The target is profilin from pear (Pyrus communis).

Target sequence: SWQAYVDDHLMCDIDGHHLTAAAILGHDGSVWAQSSTFPKFKPEEITAIMKDFDEPGSLAPTGLHLGGTKYMVIQGEGGAVIRGKKGSGGVTVKKTSQALVFGIYEEPLTPGQCNMIVERLGDYLIDQGL

Starting nanobody, numbered sequentially rather than by an antibody scheme: DVQLVESGGGSVQAGGSLRLSCAASGKISRIRTMGWFRQAPGKEREGVAAGNTGSDFTYYADSVKGRFTVSLDNAENTVYLQMNSLKPEDTALYYCAAGWFPIRKRFSERFVDYWGQGTQVTVSS

Computed backbone of the complex, before any changes:
């Protein structure tokens, strides 16, 4: 199930810690699965994220907004990965053929650990045609 | 925390058969795929066959379809590879592989989480 991907592969144990929140959404913002901790977000936040995947760099001037939280956009992979940072935490968004994979972290988890978790699941989904 | 132990390799004449076994032990509850890769001298390692622990889906490389059969015994946490009509080009080091993600379409080395040490299969002409 889609919820199993979130529970088993995003919210998994990482050296005694885990992501703060995670979700898998359709490109239209529909929720396919999410952790209980995933913030309530607005459709326009997802639309803006999708626009950056289509036109890399569009979020940089205004930031990545998710659930009312603003993240400073940092390095990414245009069309594939958007990464954001706020204080000691951040967010990674991976686009697949059909989905958006989200991971939100806080210290002691590192940006690199969050990126690895989110992007590995995303790459797996792409490999399987999703 | 997961150990994969292969057995059943050896030497056989072309046209012969061999059966490989791989038993998994340790923290195996997360395993969703078990299968086999092989690496011939001078070649990249390739996926041969695999099955899921939770469904009947199986994967086979085109080069082995109709000749090789993969099967899983979930009670024994063991994957088997029955290799029939063996050819010299099947000569390779065969690795047991296990992963957390189930296969749905492709069996990619990139998503293997645990490897065995390998068992040699040699097919003479």
């Amino acid at each position: 199930s889609w919820q199993a991907y979130v529970d088993d592969h995003l919210m998994c144990d990482i050296d005694g810690h885990h992501l703060t929140a995670a979700a898998i959404l359709g490109h239209d913002g529909s929720v396919w699965a999410q952790s209980s901790t995933f913030p309530k977000f607005k459709p326009e936040e997802i639309t803006a994220i999708m626009k950056d995947f289509d036109e890399p760099g569009s979020l940089a001037p205004t930031g990545l907004h998710l659930g009312g939280t603003k993240y400073m956009v940092i390095q990414g992979e245009g069309g594939a990965v958007i990464r954001g940072k706020k204080g000691s935490g951040g967010v990674t968004v991976k686009k697949t053929s059909q989905a958006l994979v989200f991971g939100i972290y806080e210290e002691p988890l590192t940006p690199g650990q969050c990126n690895m978790i989110v992007e590995r699941l995303g790459d797996y989904l792409i490999d399987q045609g999703l | 925390d997961v150990q994969l132990v292969e057995s059943g390799g050896g030497s056989v004449q072309a046209g012969g058969s061999l059966r490989l076994s791989c038993a998994a032990s340790g923290k195996i509850s997360r395993i969703r795929t078990m299968g086999w890769f092989r690496q011939a001298p001078g070649k990249e390692r390739e996926g041969v066959a695999a099955g899921n622990t939770g469904s009947d889906f199986t994967y086979y490389a085109d080069s082995v379809k109709g000749r090789f059969t993969v099967s899983l015994d979930n009670a024994e946490n063991t994957v088997y590879l029955q290799m029939n009509s063996l050819k010299p080009e099947d000569t390779a080091l065969y690795y047991c592989a296990a992963g957390w993600f189930p296969i749905r379409k492709r069996f990619s080395e990139r998503f293997v989480d645990y490897w065995g040490q390998g068992t040699q299969v040699t097919v003479s002409s």

Nothing here has been measured: all structures and effects on binding are computed predictions.

## Mutant 1: R104E

Carrying R104E, the nanobody is predicted to bind far more strongly than the starting design. Arg104, in the binder's CDR3 loop, lies against the target's Tyr5 and hydrogen-bonds to it, while its backbone bonds to the target's Gln128. Glutamate keeps all of this and also nestles against the target's Gln128 and Leu130. The shorter side chain seems to fit better between these neighbours, though the reversed charge may also contribute. This mutant becomes the incumbent, the best design so far.

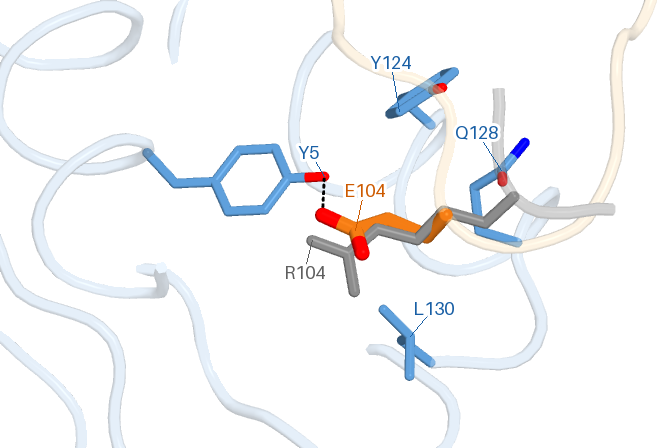
R104E beside the target's Tyr5, Tyr124, Gln128 and Leu130, with the old side chain gray, the new one orange and target residues blue. Here and below, any dashes link polar atoms that lie close in one sampled model; the discussion ignores those that don't recur across predictions.

## Mutant 2: K105A/R106K

For binding to profilin, K105A/R106K is predicted to be beneficial. Alanine at binder position 105 touches the target's Gln128 and bonds to it through the backbone just as lysine did, so the long side chain looks dispensable. Lys106 preserves arginine's salt bridge to the target's Asp127 and backbone bond to Gln128, and now also rests against Asp127. That closer fit may help, but neither change is tested alone. Both are carried forward.

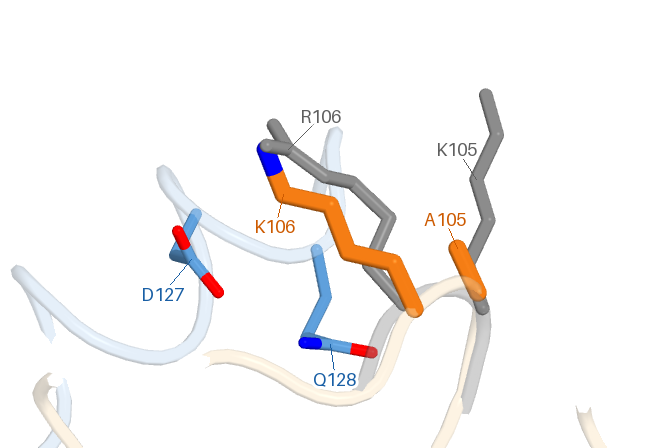
K105A/R106K with the target's Asp127 and Gln128.

## Mutant 3: K106Y/S108Y

What K106Y/S108Y does, according to the model, is sharply reduce binding. In the incumbent, both positions engage the target's Asp127, Lys106 by a salt bridge and Ser108 by a hydrogen bond. The mutant cannot be placed reliably on the target, so its contacts are unknown. The tyrosines remove a favorable charge and may crowd the aspartate, but their effects cannot be separated. The incumbent stands.

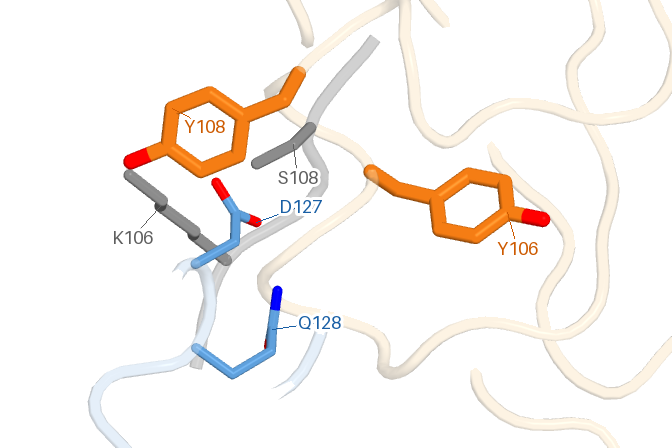
K106Y/S108Y laid onto the earlier design's pose, near the target's Asp127 and Gln128.

## Mutant 4: P102A

The computed binding outlook for P102A is negative. The binder's Pro102 sits against the target's Tyr5 and makes a backbone hydrogen bond to Tyr124. Alanine retains that bond and adds a backbone bond to Tyr5, but gives up the snug contact with it. Proline's nonpolar ring, and perhaps the stiffness it lends the loop, appears to be worth more than the extra bond. Proline stays.

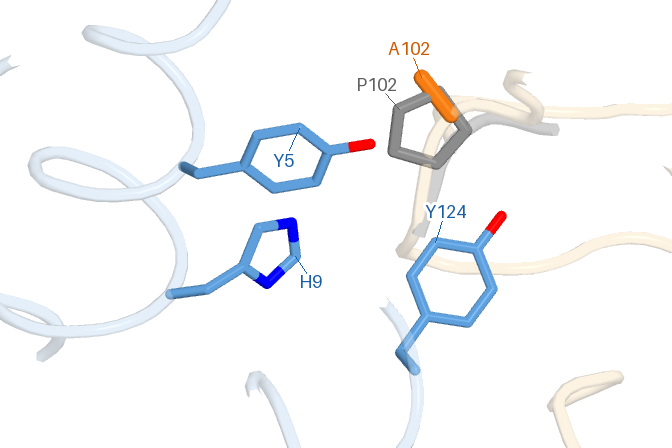
P102A among the target's Tyr5, His9 and Tyr124.

## Mutant 5: F107L

Swapped into the incumbent, F107L is expected to impair binding severely. The binder's Phe107 has no lasting contact with profilin, yet with leucine there the model finds no dependable binding arrangement. The contacts do not explain this. One possibility is that the ring supports CDR3 from within, positioning its neighbours Lys106 and Ser108. The change is dropped.

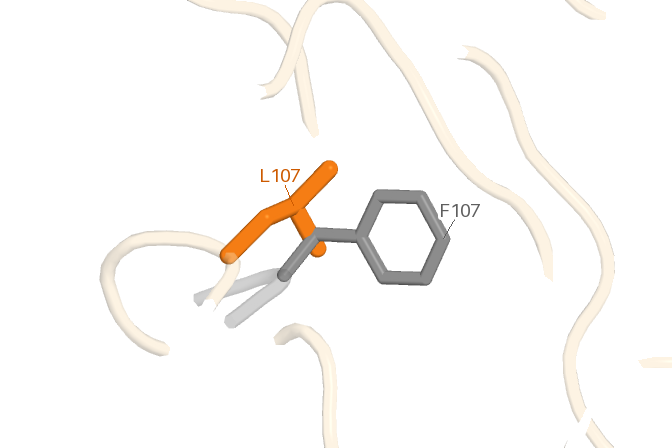
F107L laid onto the earlier design's pose, with no target residue near enough to draw.

## Mutant 6: D113E

With D113E, the nanobody probably binds about as well as the incumbent. The binder's Asp113, late in CDR3, forms a salt bridge with the target's Arg120, and glutamate forms it too. Both partners in the new pair are flexible, which presumably lets them absorb the extra methylene group. The incumbent keeps its aspartate.

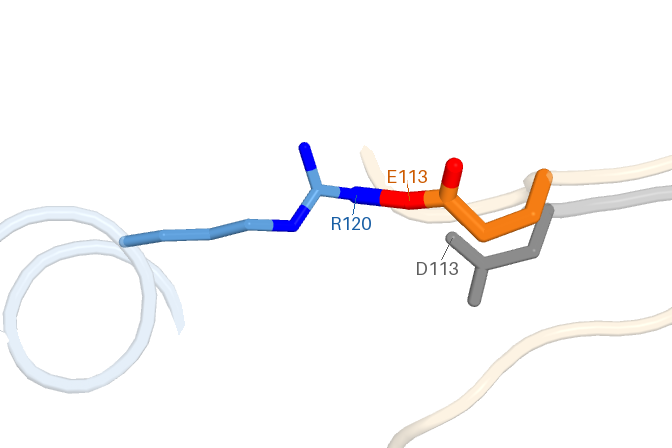
D113E opposite the target's Arg120.

## Mutant 7: P102T/R110S

For predicted binding, P102T/R110S is very harmful, and no trustworthy complex emerges. The binder loses the proline ring that lay against the target's Tyr5, along with Arg110's salt bridge to the target's Asp123, which a short, neutral serine cannot reproduce. P102A suggests that losing proline carries a cost, but how much each change contributes here is unknown. Neither is kept.

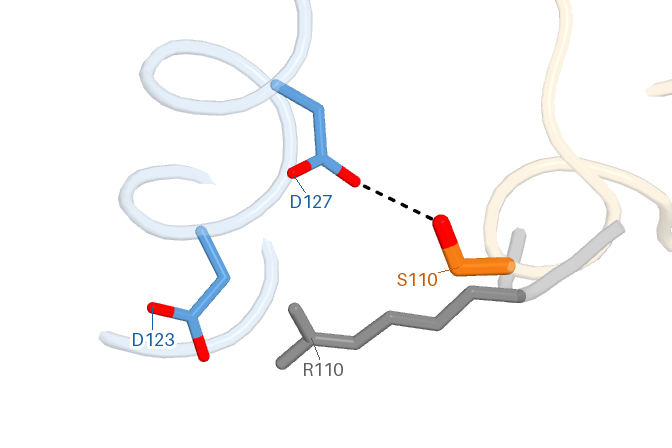
The R110S change near the target's Asp123 and Asp127.

## Mutant 8: F101G

What F101G does, in the prediction, is weaken binding drastically. The binder's Phe101 touches the target's His9 on the N-terminal helix and Arg120, Leu121 and Tyr124 on the C-terminal helix. Glycine has no side chain to fill that space and also loosens the backbone, and the model cannot settle on a bound position. The ring probably acts as a hydrophobic anchor between the helices, and it is retained.

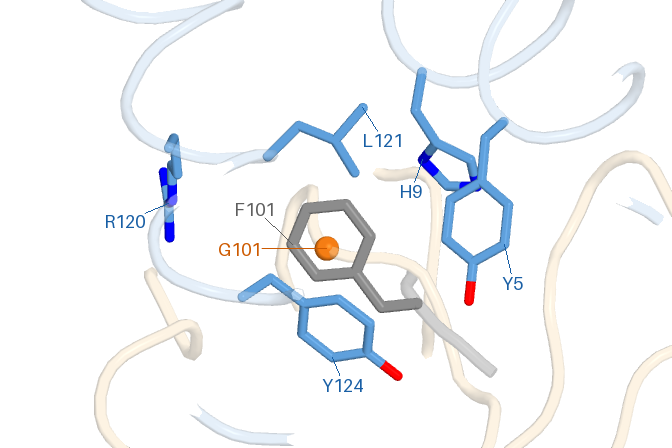
F101G amid the target's Tyr5, His9, Arg120, Leu121 and Tyr124.

## Mutant 9: E104D

For E104D, the modelled outlook for binding is strongly negative. The binder's Glu104 hydrogen-bonds to the target's Tyr5 while lying against Tyr5, Gln128 and Leu130, whereas the aspartate version yields no convincing complex. The charge is identical, so an acid alone is evidently insufficient. Being a methylene shorter, aspartate may be unable to reach the tyrosine while fitting against the other residues. Glutamate stays.

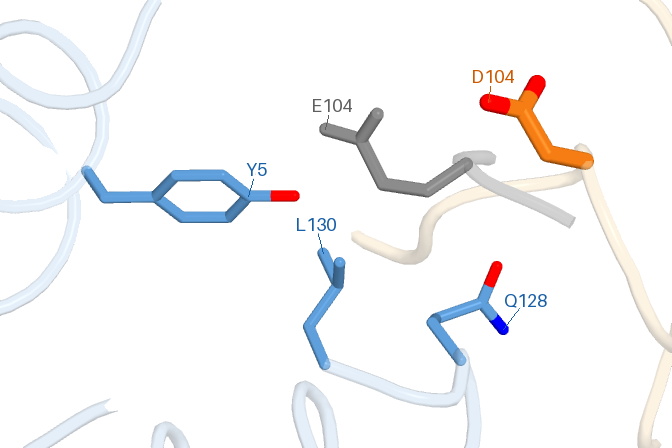
E104D laid onto the earlier design's pose, beside the target's Tyr5, Gln128 and Leu130.

## Mutant 10: S108T

Introduced into the incumbent, S108T lowers predicted binding. Threonine at binder position 108 still hydrogen-bonds to the target's Asp127, as serine does, but the salt bridge between the binder's Lys106 and that same aspartate disappears. The added methyl group may disturb the close arrangement around Asp127. A conservative change can thus keep its own contact while costing a neighbour's. Serine is retained.

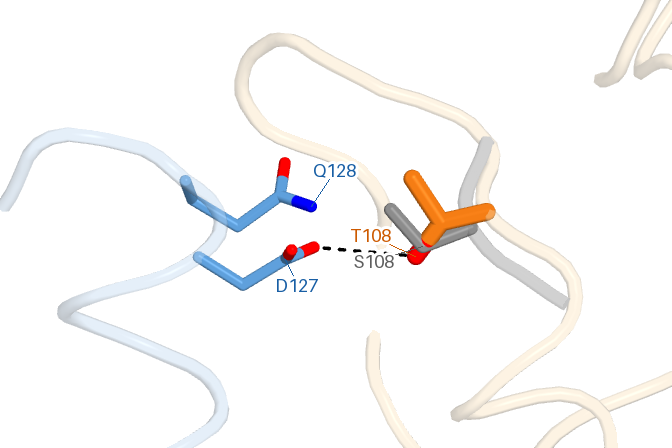
S108T with the target's Asp127 and Gln128.

## Mutant 11: F101L

Carrying F101L, the binder is probably weaker than the incumbent. Leucine maintains phenylalanine's contact with the target's His9 and Tyr124 and picks up Tyr5, but no longer reaches Arg120 or Leu121. The predicted penalty is milder than with glycine, which suggests that a smaller hydrophobic group does part of the job while the broad ring fills the site better. Phe101 remains.

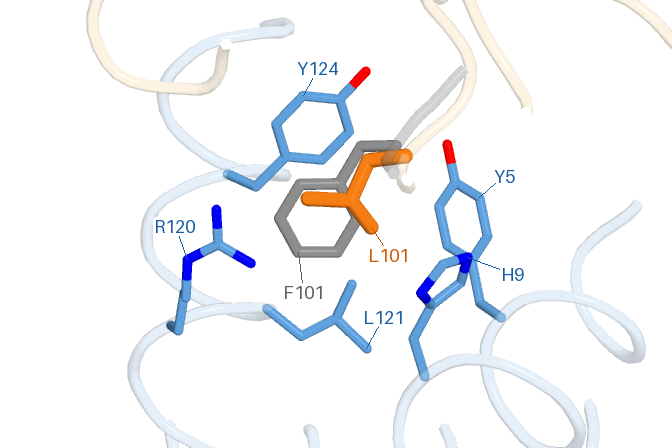
F101L surrounded by the target's Tyr5, His9, Arg120, Leu121 and Tyr124.

## Mutant 12: G99F

As far as computed binding goes, G99F is highly damaging. The binder's Gly99, near the start of CDR3, makes no persistent target contact, and phenylalanine only grazes the target's Tyr124. Meanwhile the binder's Glu104 loses touch with the target's Leu130, and both Lys106 and Ser108 lose their bonds to the target's Asp127. These distant losses suggest that the bulky ring displaces the loop. Glycine is kept.

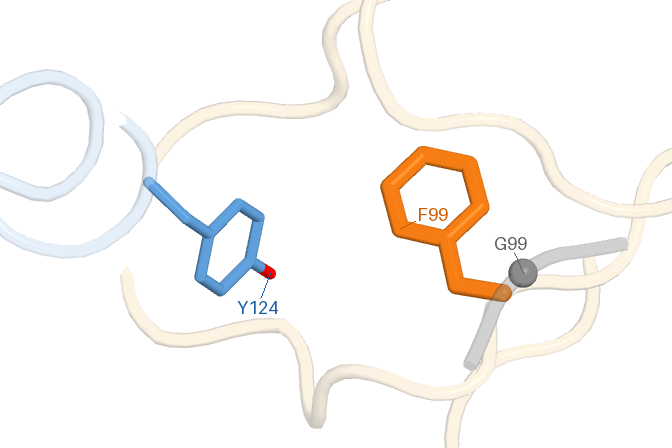
G99F near the target's Tyr124.

## Mutant 13: W100V

What W100V is expected to do is boost binding. The binder's Trp100 engages the target's His9 through a backbone hydrogen bond, with no steady contribution from its large ring. Valine keeps the bond and also fits against His9. A compact, branched side chain may simply sit more comfortably beside the histidine. This mutant becomes the incumbent.

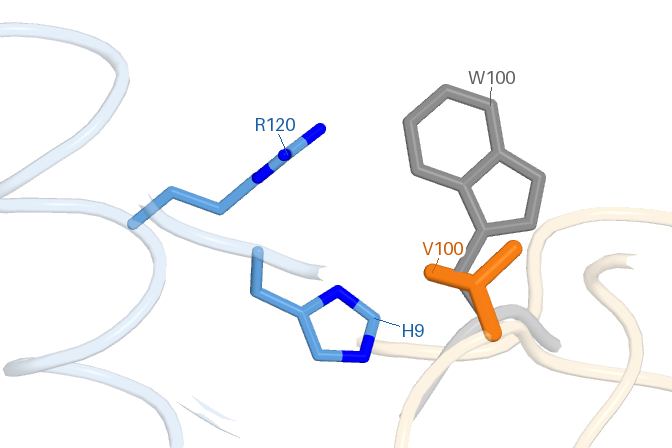
W100V next to the target's His9 and Arg120.

## Mutant 14: S108H/F111L

The predicted binding outlook for S108H/F111L is very poor, with no credible placement on profilin. In the incumbent, Ser108 hydrogen-bonds to the target's Asp127, and Phe111 lies along the target's C-terminal helix over Asp123, Tyr124 and Asp127. Histidine may be too large where even threonine is unfavorable, and leucine may cover the helix less well than a flat ring. Either or both could be responsible, and neither is adopted.

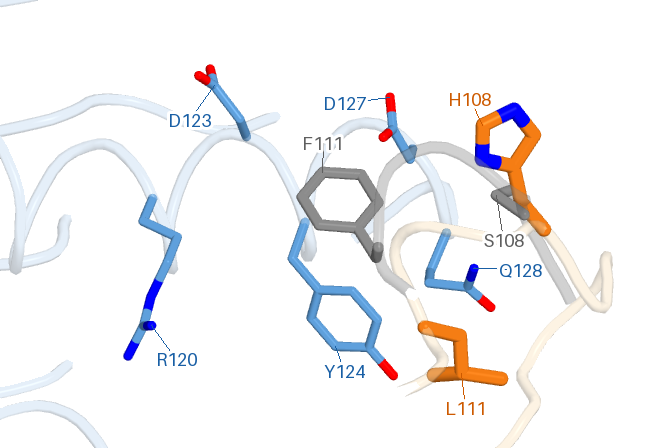
S108H/F111L along the target's Arg120, Asp123, Tyr124, Asp127 and Gln128.

## Mutant 15: F101D/E104N

Placed in the incumbent, F101D/E104N greatly impairs modelled binding and leaves the complex's geometry uncertain. Aspartate puts a charge where the binder's Phe101 met the target's Leu121 and Tyr124, a likely poor match for those surfaces. Asparagine is neutral and, like aspartate at position 104, may be too short to replace glutamate between the target's Tyr5 and Leu130. The effects are not separable, and the incumbent is unchanged.

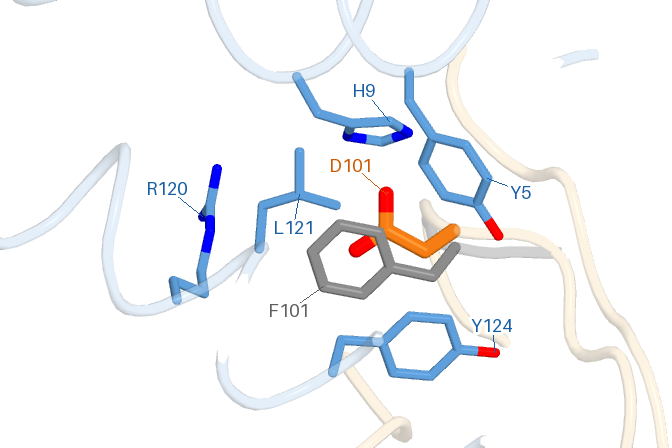
The F101D change laid onto the earlier design's pose, among the target's Tyr5, His9, Arg120, Leu121 and Tyr124.

## Mutant 16: E104R

Carrying E104R, which restores the original residue, the nanobody is predicted to be a far weaker binder than the incumbent. Arginine keeps the backbone bond to the target's Gln128 and lies against Trp2 and Tyr5, but loses glutamate's hydrogen bond to Tyr5 and its close fit with Gln128 and Leu130. A new backbone bond from the binder's Ile103 to the target's Tyr124 does not compensate. The result agrees with the first mutant, and glutamate stays.

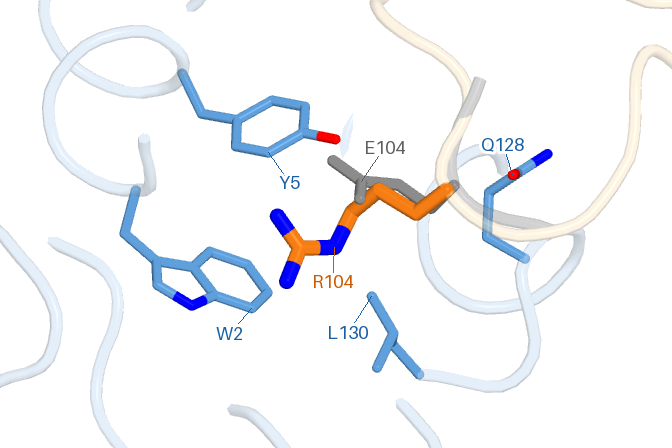
E104R with the target's Trp2, Tyr5, Gln128 and Leu130.

## The resulting design

The best design overall is mutant 13, which carries W100V/R104E/K105A/R106K and is predicted to bind far better than the start. Its interface is modelled with confidence. It includes a salt bridge from Arg32 in the binder's CDR1 to the target's Asp8, while the earlier bridge from the binder's Asp113 is no longer evident.

Final sequence: DVQLVESGGGSVQAGGSLRLSCAASGKISRIRTMGWFRQAPGKEREGVAAGNTGSDFTYYADSVKGRFTVSLDNAENTVYLQMNSLKPEDTALYYCAAGVFPIEAKFSERFVDYWGQGTQVTVSS

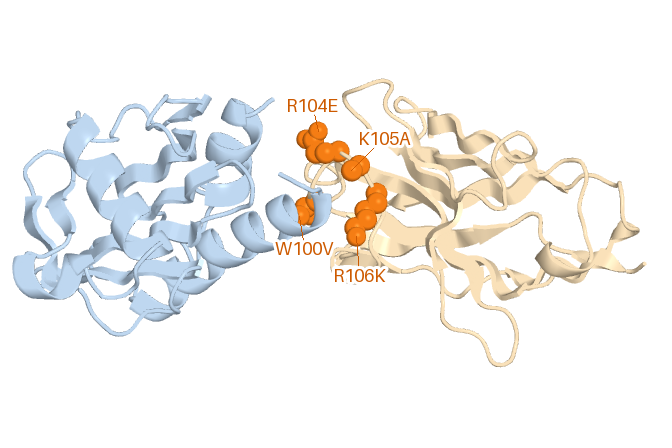
The whole final complex, with the target pale blue, the binder pale orange and side chains that differ from the start as orange spheres.

## What this target wants

The predictions favor a CDR3 that spans profilin's two terminal helices. At the centre they prefer an aromatic ring at binder position 101, against the target's His9, Arg120, Leu121 and Tyr124, flanked by a compact valine at 100 and proline at 102. At binder position 104 they favor glutamate, whose length and polar tip appear to suit the target's Tyr5, Gln128 and Leu130. Alanine suffices at 105.

Along the acidic side of the target's C-terminal helix, the favored binder places Lys106 and a small Ser108 at Asp127, Arg110 at Asp123, and Phe111 across the helix surface. Positions 106, 110 and 111 were changed only in pairs, so their individual requirements are less certain. Either acid serves at binder position 113.

The predictions argue against shrinking the binder's Phe101, replacing Pro102, putting aspartate or arginine at 104, or enlarging Ser108. They also favor leaving Gly99 and Phe107 alone, since both may shape the loop without steadily touching the target.